# Designing a nanobody against ribosome-binding factor A

The target is ribosome-binding factor A from a Parcubacteria group bacterium, and the binder is a 124-residue nanobody. All structures and effects on binding described here are a prediction model's estimates, presumably reasonable but not measured.

Target sequence: MDEKRIQRIQNTIQNELGRIIQEEFDIPPKTLISITKVEISPDKQNANIYVSIFPDEKRDHTIDLLKKGAGYLKSFLEKRIRMHPIPKLHFTYDKTIAQTSRVYALMKHRDTKKSNA

Starting nanobody: DVQLVESGGGLVHPGGSLRLSCAASGRTSSIYAMGWFRQAPGKDREFVAAIRWSDGSTYYADSVQGRFTISRDNDKNSVYLQMNSLKPEDTAVYYCAAIIAVKNPGHRHGVAYWGRGTQVTVSS

Structure prediction before any mutation:
């Protein structure tokens, strides 16, 4: 059934694009990005990439950078996925992921722990 | 390339306990933190608990503080969530999350990865 195939493609894009962002994208300082969902259009020409961004203060800037870098990110995706065609990437903020100060506190780096193993 | 697999969900009566597990596989060498979010029907996905890999520091949402305990096994790249004194309000899909972050001085940026989720249902 095409639904199972489409879901596998969406999951693959989600996973590989997360890795590409981690490795090839200049993530703004103090910013956490996650891809929460990928939706491919029926004709497979477009993909909506839903992202969450912590903290909220970094949202608009980070989304703008992702949109400006969409072609760049797509070029890496083309090298990693044996899918043709690779859809055009459209980034959209996922507001269904609640913001919390706990994630910010977690990301606060206090790394003096290397002395203890 | 990081894959997360949750397990341990199920149906439990109010006041009961469950233990969730999440194992990370794939490119796990740069895990900064792992943790749990949850999403009840019609609600936003909300933070539950997390543990930082470097120093074991734990963080909890106010709603679960004192009832839930997060722990880890570094060798297996796994986290566990012990959920005690469960309430109907804890009913949700629980998602494991892993944060891969760059460990440069002063840097706190990275990418979070999500698992598929495991259903927890608390009802009489």
């Amino acid at each position: 059934m095409d639904e199972k195939r489409i879901q596998r493609i969406q999951n693959t894009i989600q996973n590989e694009l997360g890795r590409i962002i981690q490795e090839e994208f200049d993530i703004p300082p103090k910013t956490l990005i996650s891809i929460t969902k990928v939706e491919i259009s029926p004709d497979k020409q477009n993909a909506n990439i839903y992202v969450s961004i912590f903290p909220d203060e970094k949202r608009d800037h980070t989304i703008d950078l992702l949109k400006k870098g969409a072609g760049y990110l797509k070029s890496f995706l083309e090298k990693r996925i044996r899918m043709h065609p690779i859809p055009k990437l459209h980034f959209t903020y996922d507001k269904t992921i609640a913001q919390t100060s706990r994630v910010y506190a977690l990301m606060k780096h206090r790394d003096t722990k290397k002395s203890n193993a | 390339d990081v894959q997360l697999v949750e397990s341990g969900g199920g149906l439990v009566h109010p006041g009961g306990s469950l233990r969730l597990s999440c194992a990370a596989s794939g490119r796990t060498s740069s895990i900064y933190a792992m943790g749990w979010f949850r999403q009840a029907p019609g609600k936003d996905r909300e933070f539950v608990a997390a543990i930082r890999w470097s120093d074991g520091s734990t963080y909890y949402a106010d709603s679960v503080q004192g009832r839930f305990t997060i722990s880890r096994d570094n060798d297996k790249n796994s986290v566990y969530l012990q959920m005690n004194s469960l309430k109907p309000e804890d009913t949700a899909v629980y998602y494991c999350a892993a944060i891969i972050a760059v460990k440069n001085p002063g840097h706190r940026h990275g990418v979070a990865y999500w698992g598929r989720g495991t259903q927890v249902t608390v009802s009489s």

Residues are numbered sequentially along each chain, not by an antibody scheme. In the starting model, the nanobody's CDR3 runs beside the target's T31–T36 strand, pairing with its backbone and reaching the helix that carries G18 and Q22. CDR1, CDR2 and nearby framework residues meet another target helix, around R102–M107. Each step makes one replacement in the current lead, the best design so far, and is judged against it.

Step 1. S54R, in CDR2, is predicted to weaken binding greatly. The original serine only grazes target K113, and the arginine variant has no reliable pose. One possible reason is that a long, positive side chain is unwelcome beside the target's lysine- and arginine-rich tail.

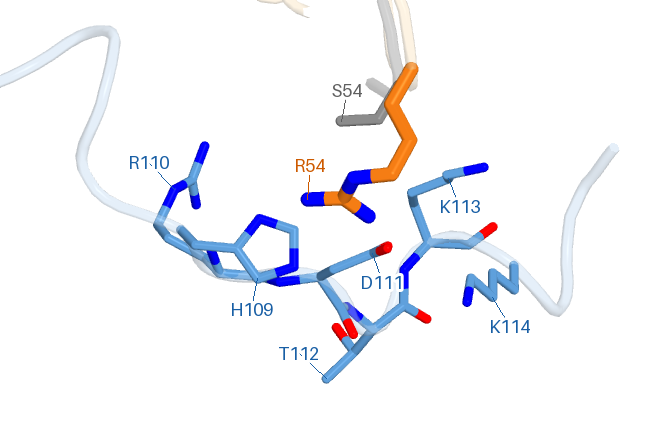
S54R laid onto the earlier design's pose near target R110, K113 and K114, with the old side chain in gray, the new one in orange and target residues in blue. The close-ups each come from a single predicted structure, whose polar contacts are dashed; some don't hold up in repeat predictions, and the text doesn't count them.

Step 2. With Y32Q, in CDR1, the nanobody is predicted to bind far worse. The tyrosine hydrogen-bonds to the backbone of target L106 and packs against target M107, whereas the glutamine variant cannot be placed with confidence. Glutamine can also form hydrogen bonds, so the ring's reach and nonpolar surface are probably what it lacks.

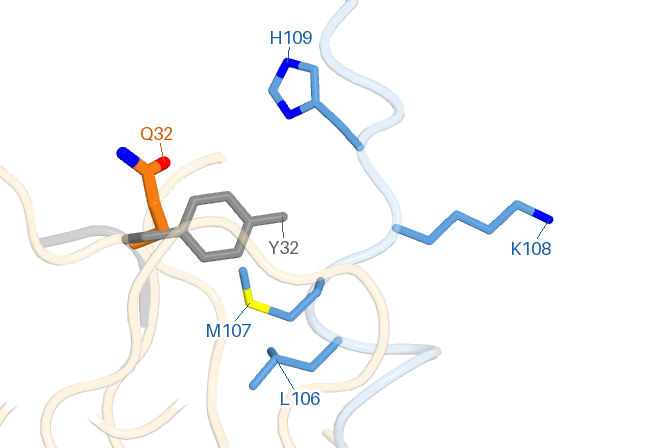
Y32Q laid onto the earlier design's pose beside target L106 and M107.

Step 3. G110W, in CDR3, is predicted to improve binding. Glycine offers only backbone hydrogen bonds to target T31 and I33. Tryptophan keeps these and lays its side chain against target K30, T31, L32 and M107, plausibly burying nonpolar surface where the strand and helix meet. Elsewhere, binder H107 gains hydrogen bonds to target D26 and I27, while some framework and CDR1 packing is lost. This variant becomes the current lead.

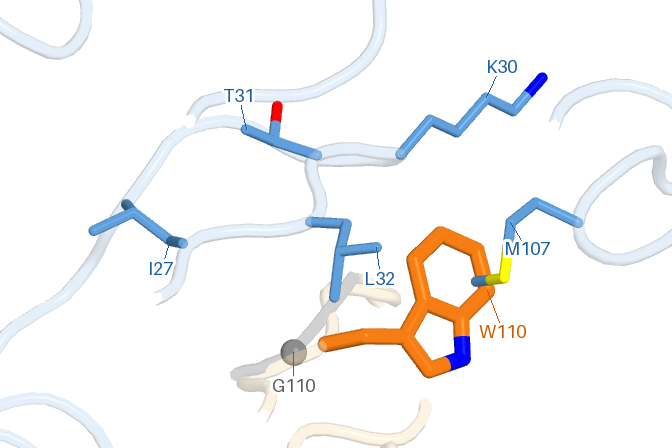
G110W among target K30, T31, L32 and M107.

Step 4. W110L comes out far behind in the prediction. The tryptophan's packing against target K30, T31, L32 and M107 gives way to a model with no dependable pose. Lost bulk cannot be the whole explanation, since glycine is tolerated here. A branched side chain may fit poorly in a space that accepts a flat ring.

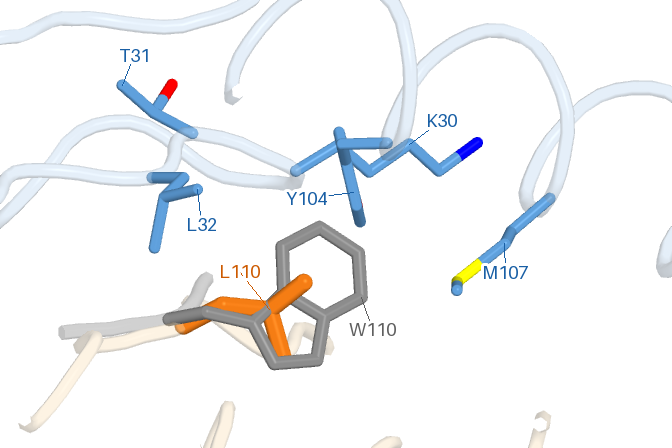
W110L beside target K30, T31, L32 and M107.

Step 5. I99S, in CDR3, is expected to hurt binding badly. Isoleucine rests against target L32 and M107, the same nonpolar pair that binder W110 touches, and with serine the model finds no convincing arrangement. A small polar group presumably leaves this patch poorly covered.

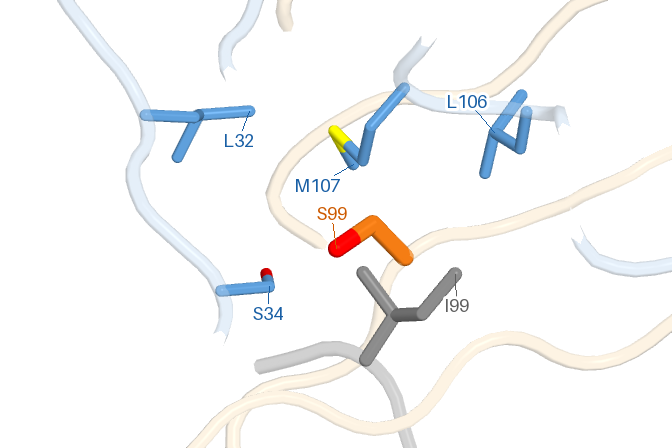
I99S near target L32, S34, L106 and M107.

Step 6. W110P is predicted to impair binding severely. Tryptophan supplies both packing and backbone pairing with target T31 and I33, and the proline variant yields no trustworthy pose. Proline has no backbone NH to donate and restricts the chain's shape, so it probably disrupts the pairing.

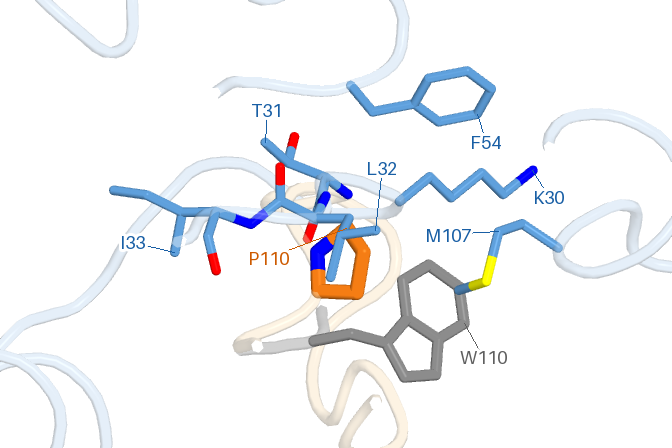
W110P laid onto the earlier design's pose near target T31, L32, I33 and M107.

Step 7. For A112V, in CDR3, the model predicts much weaker binding. Alanine forms a backbone hydrogen bond with target I33, while the valine variant has no well-defined placement. Valine normally suits strands, so the likelier problem is too little room for its extra methyl groups.

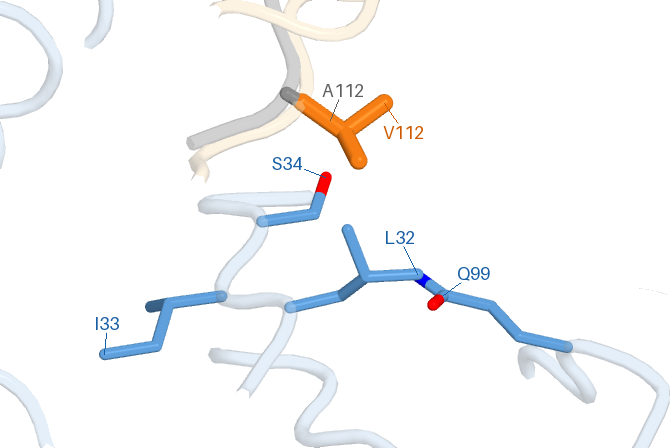
A112V beside target L32, I33 and S34.

Step 8. Y59R, in CDR2, is predicted to bind far worse. Tyrosine packs on target A105 and L106, but arginine merely brushes these and target R102 and H109. Binder Y32 and R52 also lose hydrogen bonds to the backbone of that helix. A flexible, charged chain seems a poor substitute for the ring, especially near the target's positive R102.

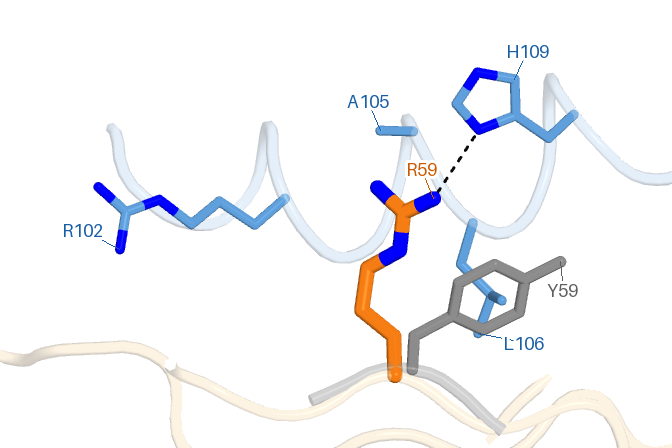
Y59R facing target R102, A105, L106 and H109.

Step 9. Y59T comes out behind in the prediction. Threonine loses the tyrosine's packing on target A105 and L106 and makes only glancing contact with target R102. Binder R52 again loses its hydrogen bond to the backbone of target A105. Threonine appears too short to cover this face of the helix.

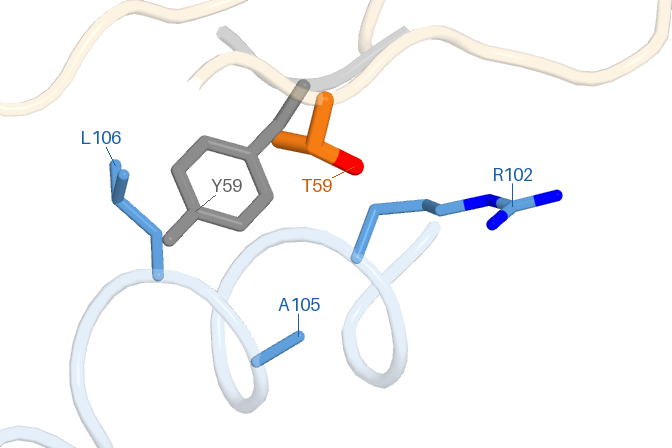
Y59T facing target R102, A105 and L106.

Step 10. R108V, in CDR3, is predicted to weaken binding sharply. Both arginine and valine make the same backbone hydrogen bond with target K30, and the framework contacts change only a little, so the contacts do not explain the result. A nonpolar side chain that branches close to the backbone may disfavor the loop's shape.

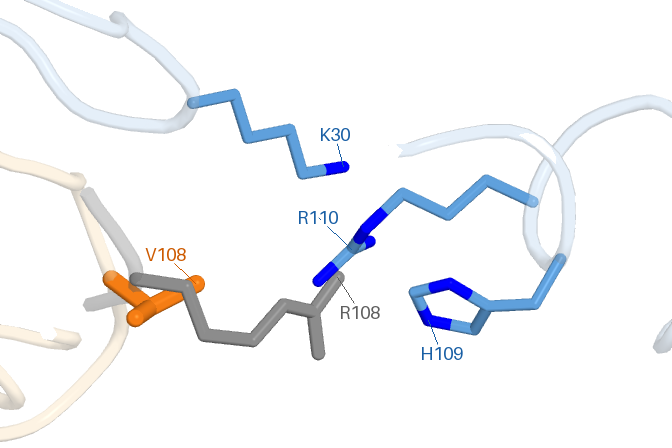
R108V near target K30, H109 and R110.

Step 11. H109G, in the nanobody's CDR3, is expected to help. Histidine packs on target I27, whereas glycine only skims target I27, P28, K30 and T31. Binder F47 regains packing on target T100, but other packing is lost, including that of binder I99 on target M107. The contacts give no clear reason for the gain, though glycine may let the loop settle more easily beside binder W110. This variant, carrying G110W and H109G, becomes the current lead.

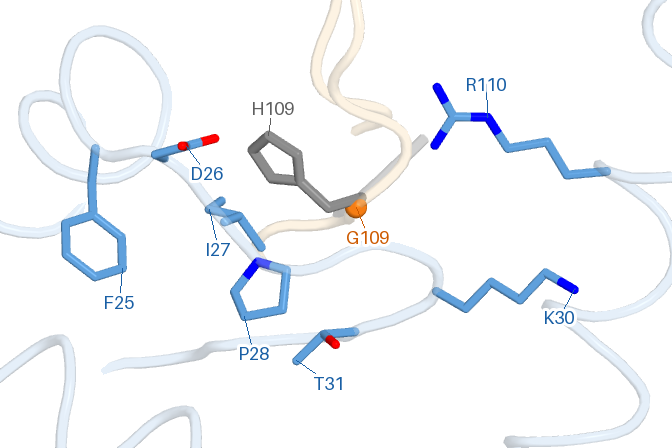
The nanobody's H109G beside target I27, P28, K30 and T31.

Step 12. Y59N is predicted to impair binding greatly. Asparagine hydrogen-bonds to target R102 and packs on target R102 and L106, but gives up the tyrosine's contact with target A105. Binder A33 also loses its packing on target L106. The new polar contact apparently cannot make up for a broad ring lying on the helix.

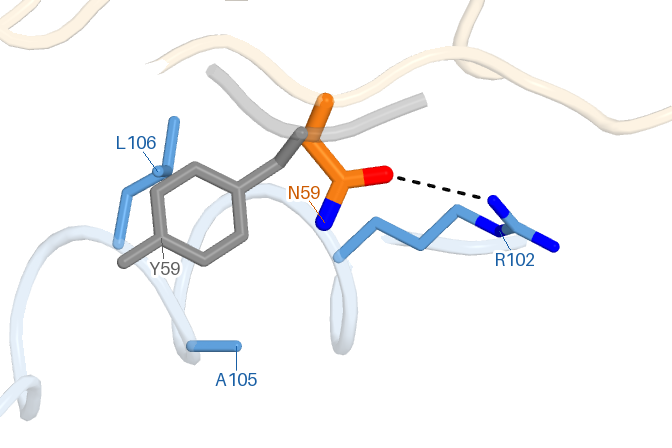
Y59N facing target R102, A105 and L106.

Step 13. R108S leaves predicted binding about the same, and the current lead is kept. Serine preserves the arginine's backbone hydrogen bond with target K30, so the long, positive side chain seems dispensable. The contrast with valine suggests that shape or polarity matters more than charge, although valine was tested before binder position 109 became glycine.

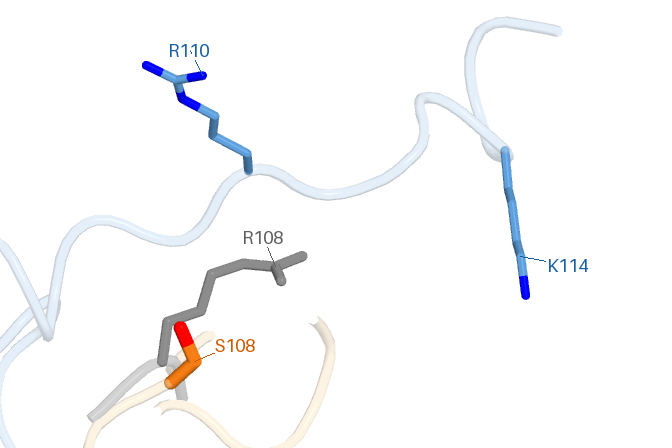
R108S near target R110 and K114.

Step 14. Y59F makes no appreciable difference in the prediction and is not carried forward. Phenylalanine packs on target A105 and L106 just as tyrosine does. Together with the arginine, threonine and asparagine results, this suggests that the aromatic ring does the work and the hydroxyl adds little.

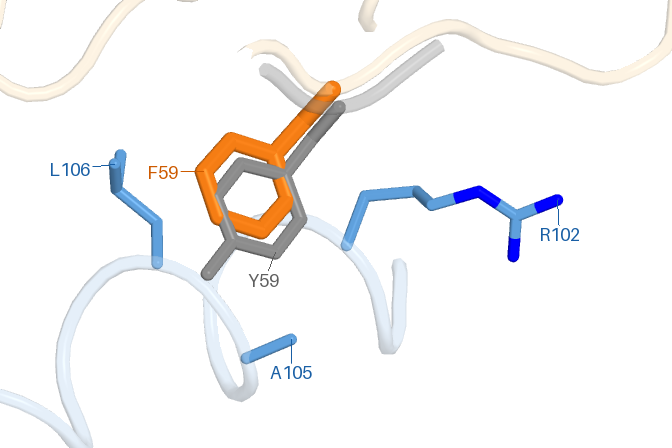
Y59F facing target R102, A105 and L106.

Step 15. Y113T, in CDR3, is expected to hurt binding. Tyrosine packs on target G18 and hydrogen-bonds to its backbone and to target Q22, while threonine makes no lasting contact with the target. Glycine leaves an open spot on the helix that a ring can lie against, and threonine probably cannot reach it.

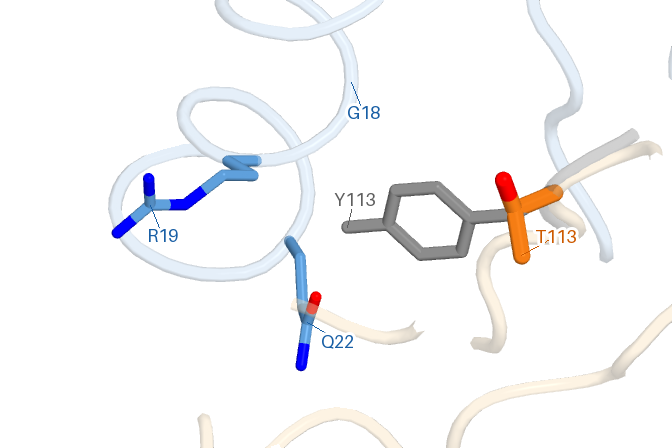
Y113T near target G18, R19 and Q22.

Step 16. With D55F, in CDR2, the nanobody is predicted to bind worse. In the current lead the aspartate only grazes target H109, and phenylalanine finds no consistent partner. Binder Y32 and R52 lose hydrogen bonds to the backbone of target M107 and L106, respectively. The replacement may expose a nonpolar ring while removing a charge that suits the target's basic tail.

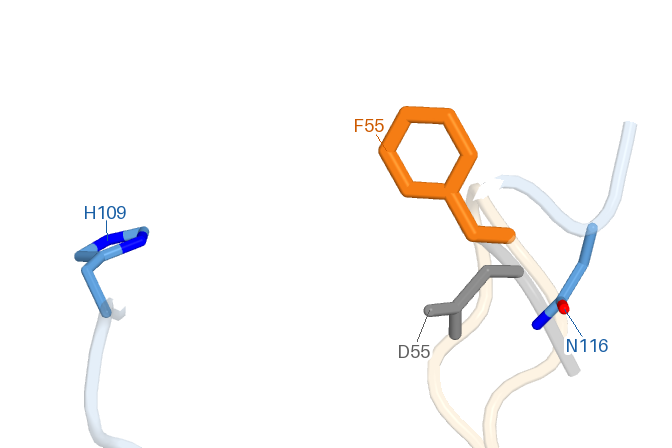
D55F near target H109 and N116.

The best design overall is the one from step 11, which combines G110W and H109G. It comes out far ahead of the starting nanobody in the prediction, and its modelled interface is of moderate confidence.

Final nanobody: DVQLVESGGGLVHPGGSLRLSCAASGRTSSIYAMGWFRQAPGKDREFVAAIRWSDGSTYYADSVQGRFTISRDNDKNSVYLQMNSLKPEDTAVYYCAAIIAVKNPGHRGWVAYWGRGTQVTVSS

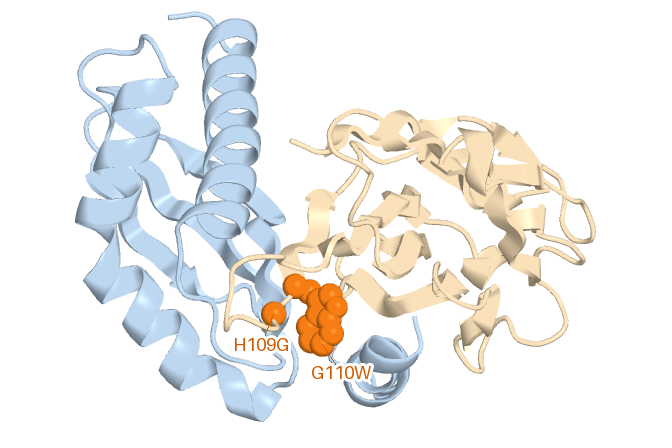
The final complex, with the target in pale blue, the nanobody in pale orange and the side chains that differ from the start as orange spheres.

Against this target, the predictions favor a CDR3 that pairs with the backbone of target K30, T31 and I33 and covers the nonpolar patch at target L32 and M107. On the binder, that means tryptophan at 110, a nonpolar side chain such as isoleucine at 99, and a small alanine at 112. Glycine is preferred to histidine at 109, at least beside W110, and either arginine or serine serves at 108.

The predictions also favor aromatic rings against the target's helices: binder Y32 at target L106 and M107, tyrosine or phenylalanine at binder position 59 over target A105 and L106, and binder Y113 at target G18 and Q22. Framework contacts, including binder F47 on target V103 and the salt bridge from binder D62 to target R102, persist in the final model but were not tested by replacement.

The binder changes that the predictions disfavor are leucine or proline at 110, valine at 108 or 112, and polar, non-aromatic substitutes at 32, 59, 99 or 113. At the CDR2 edge, facing the target's basic tail, they favor keeping S54 and D55 over arginine and phenylalanine, respectively.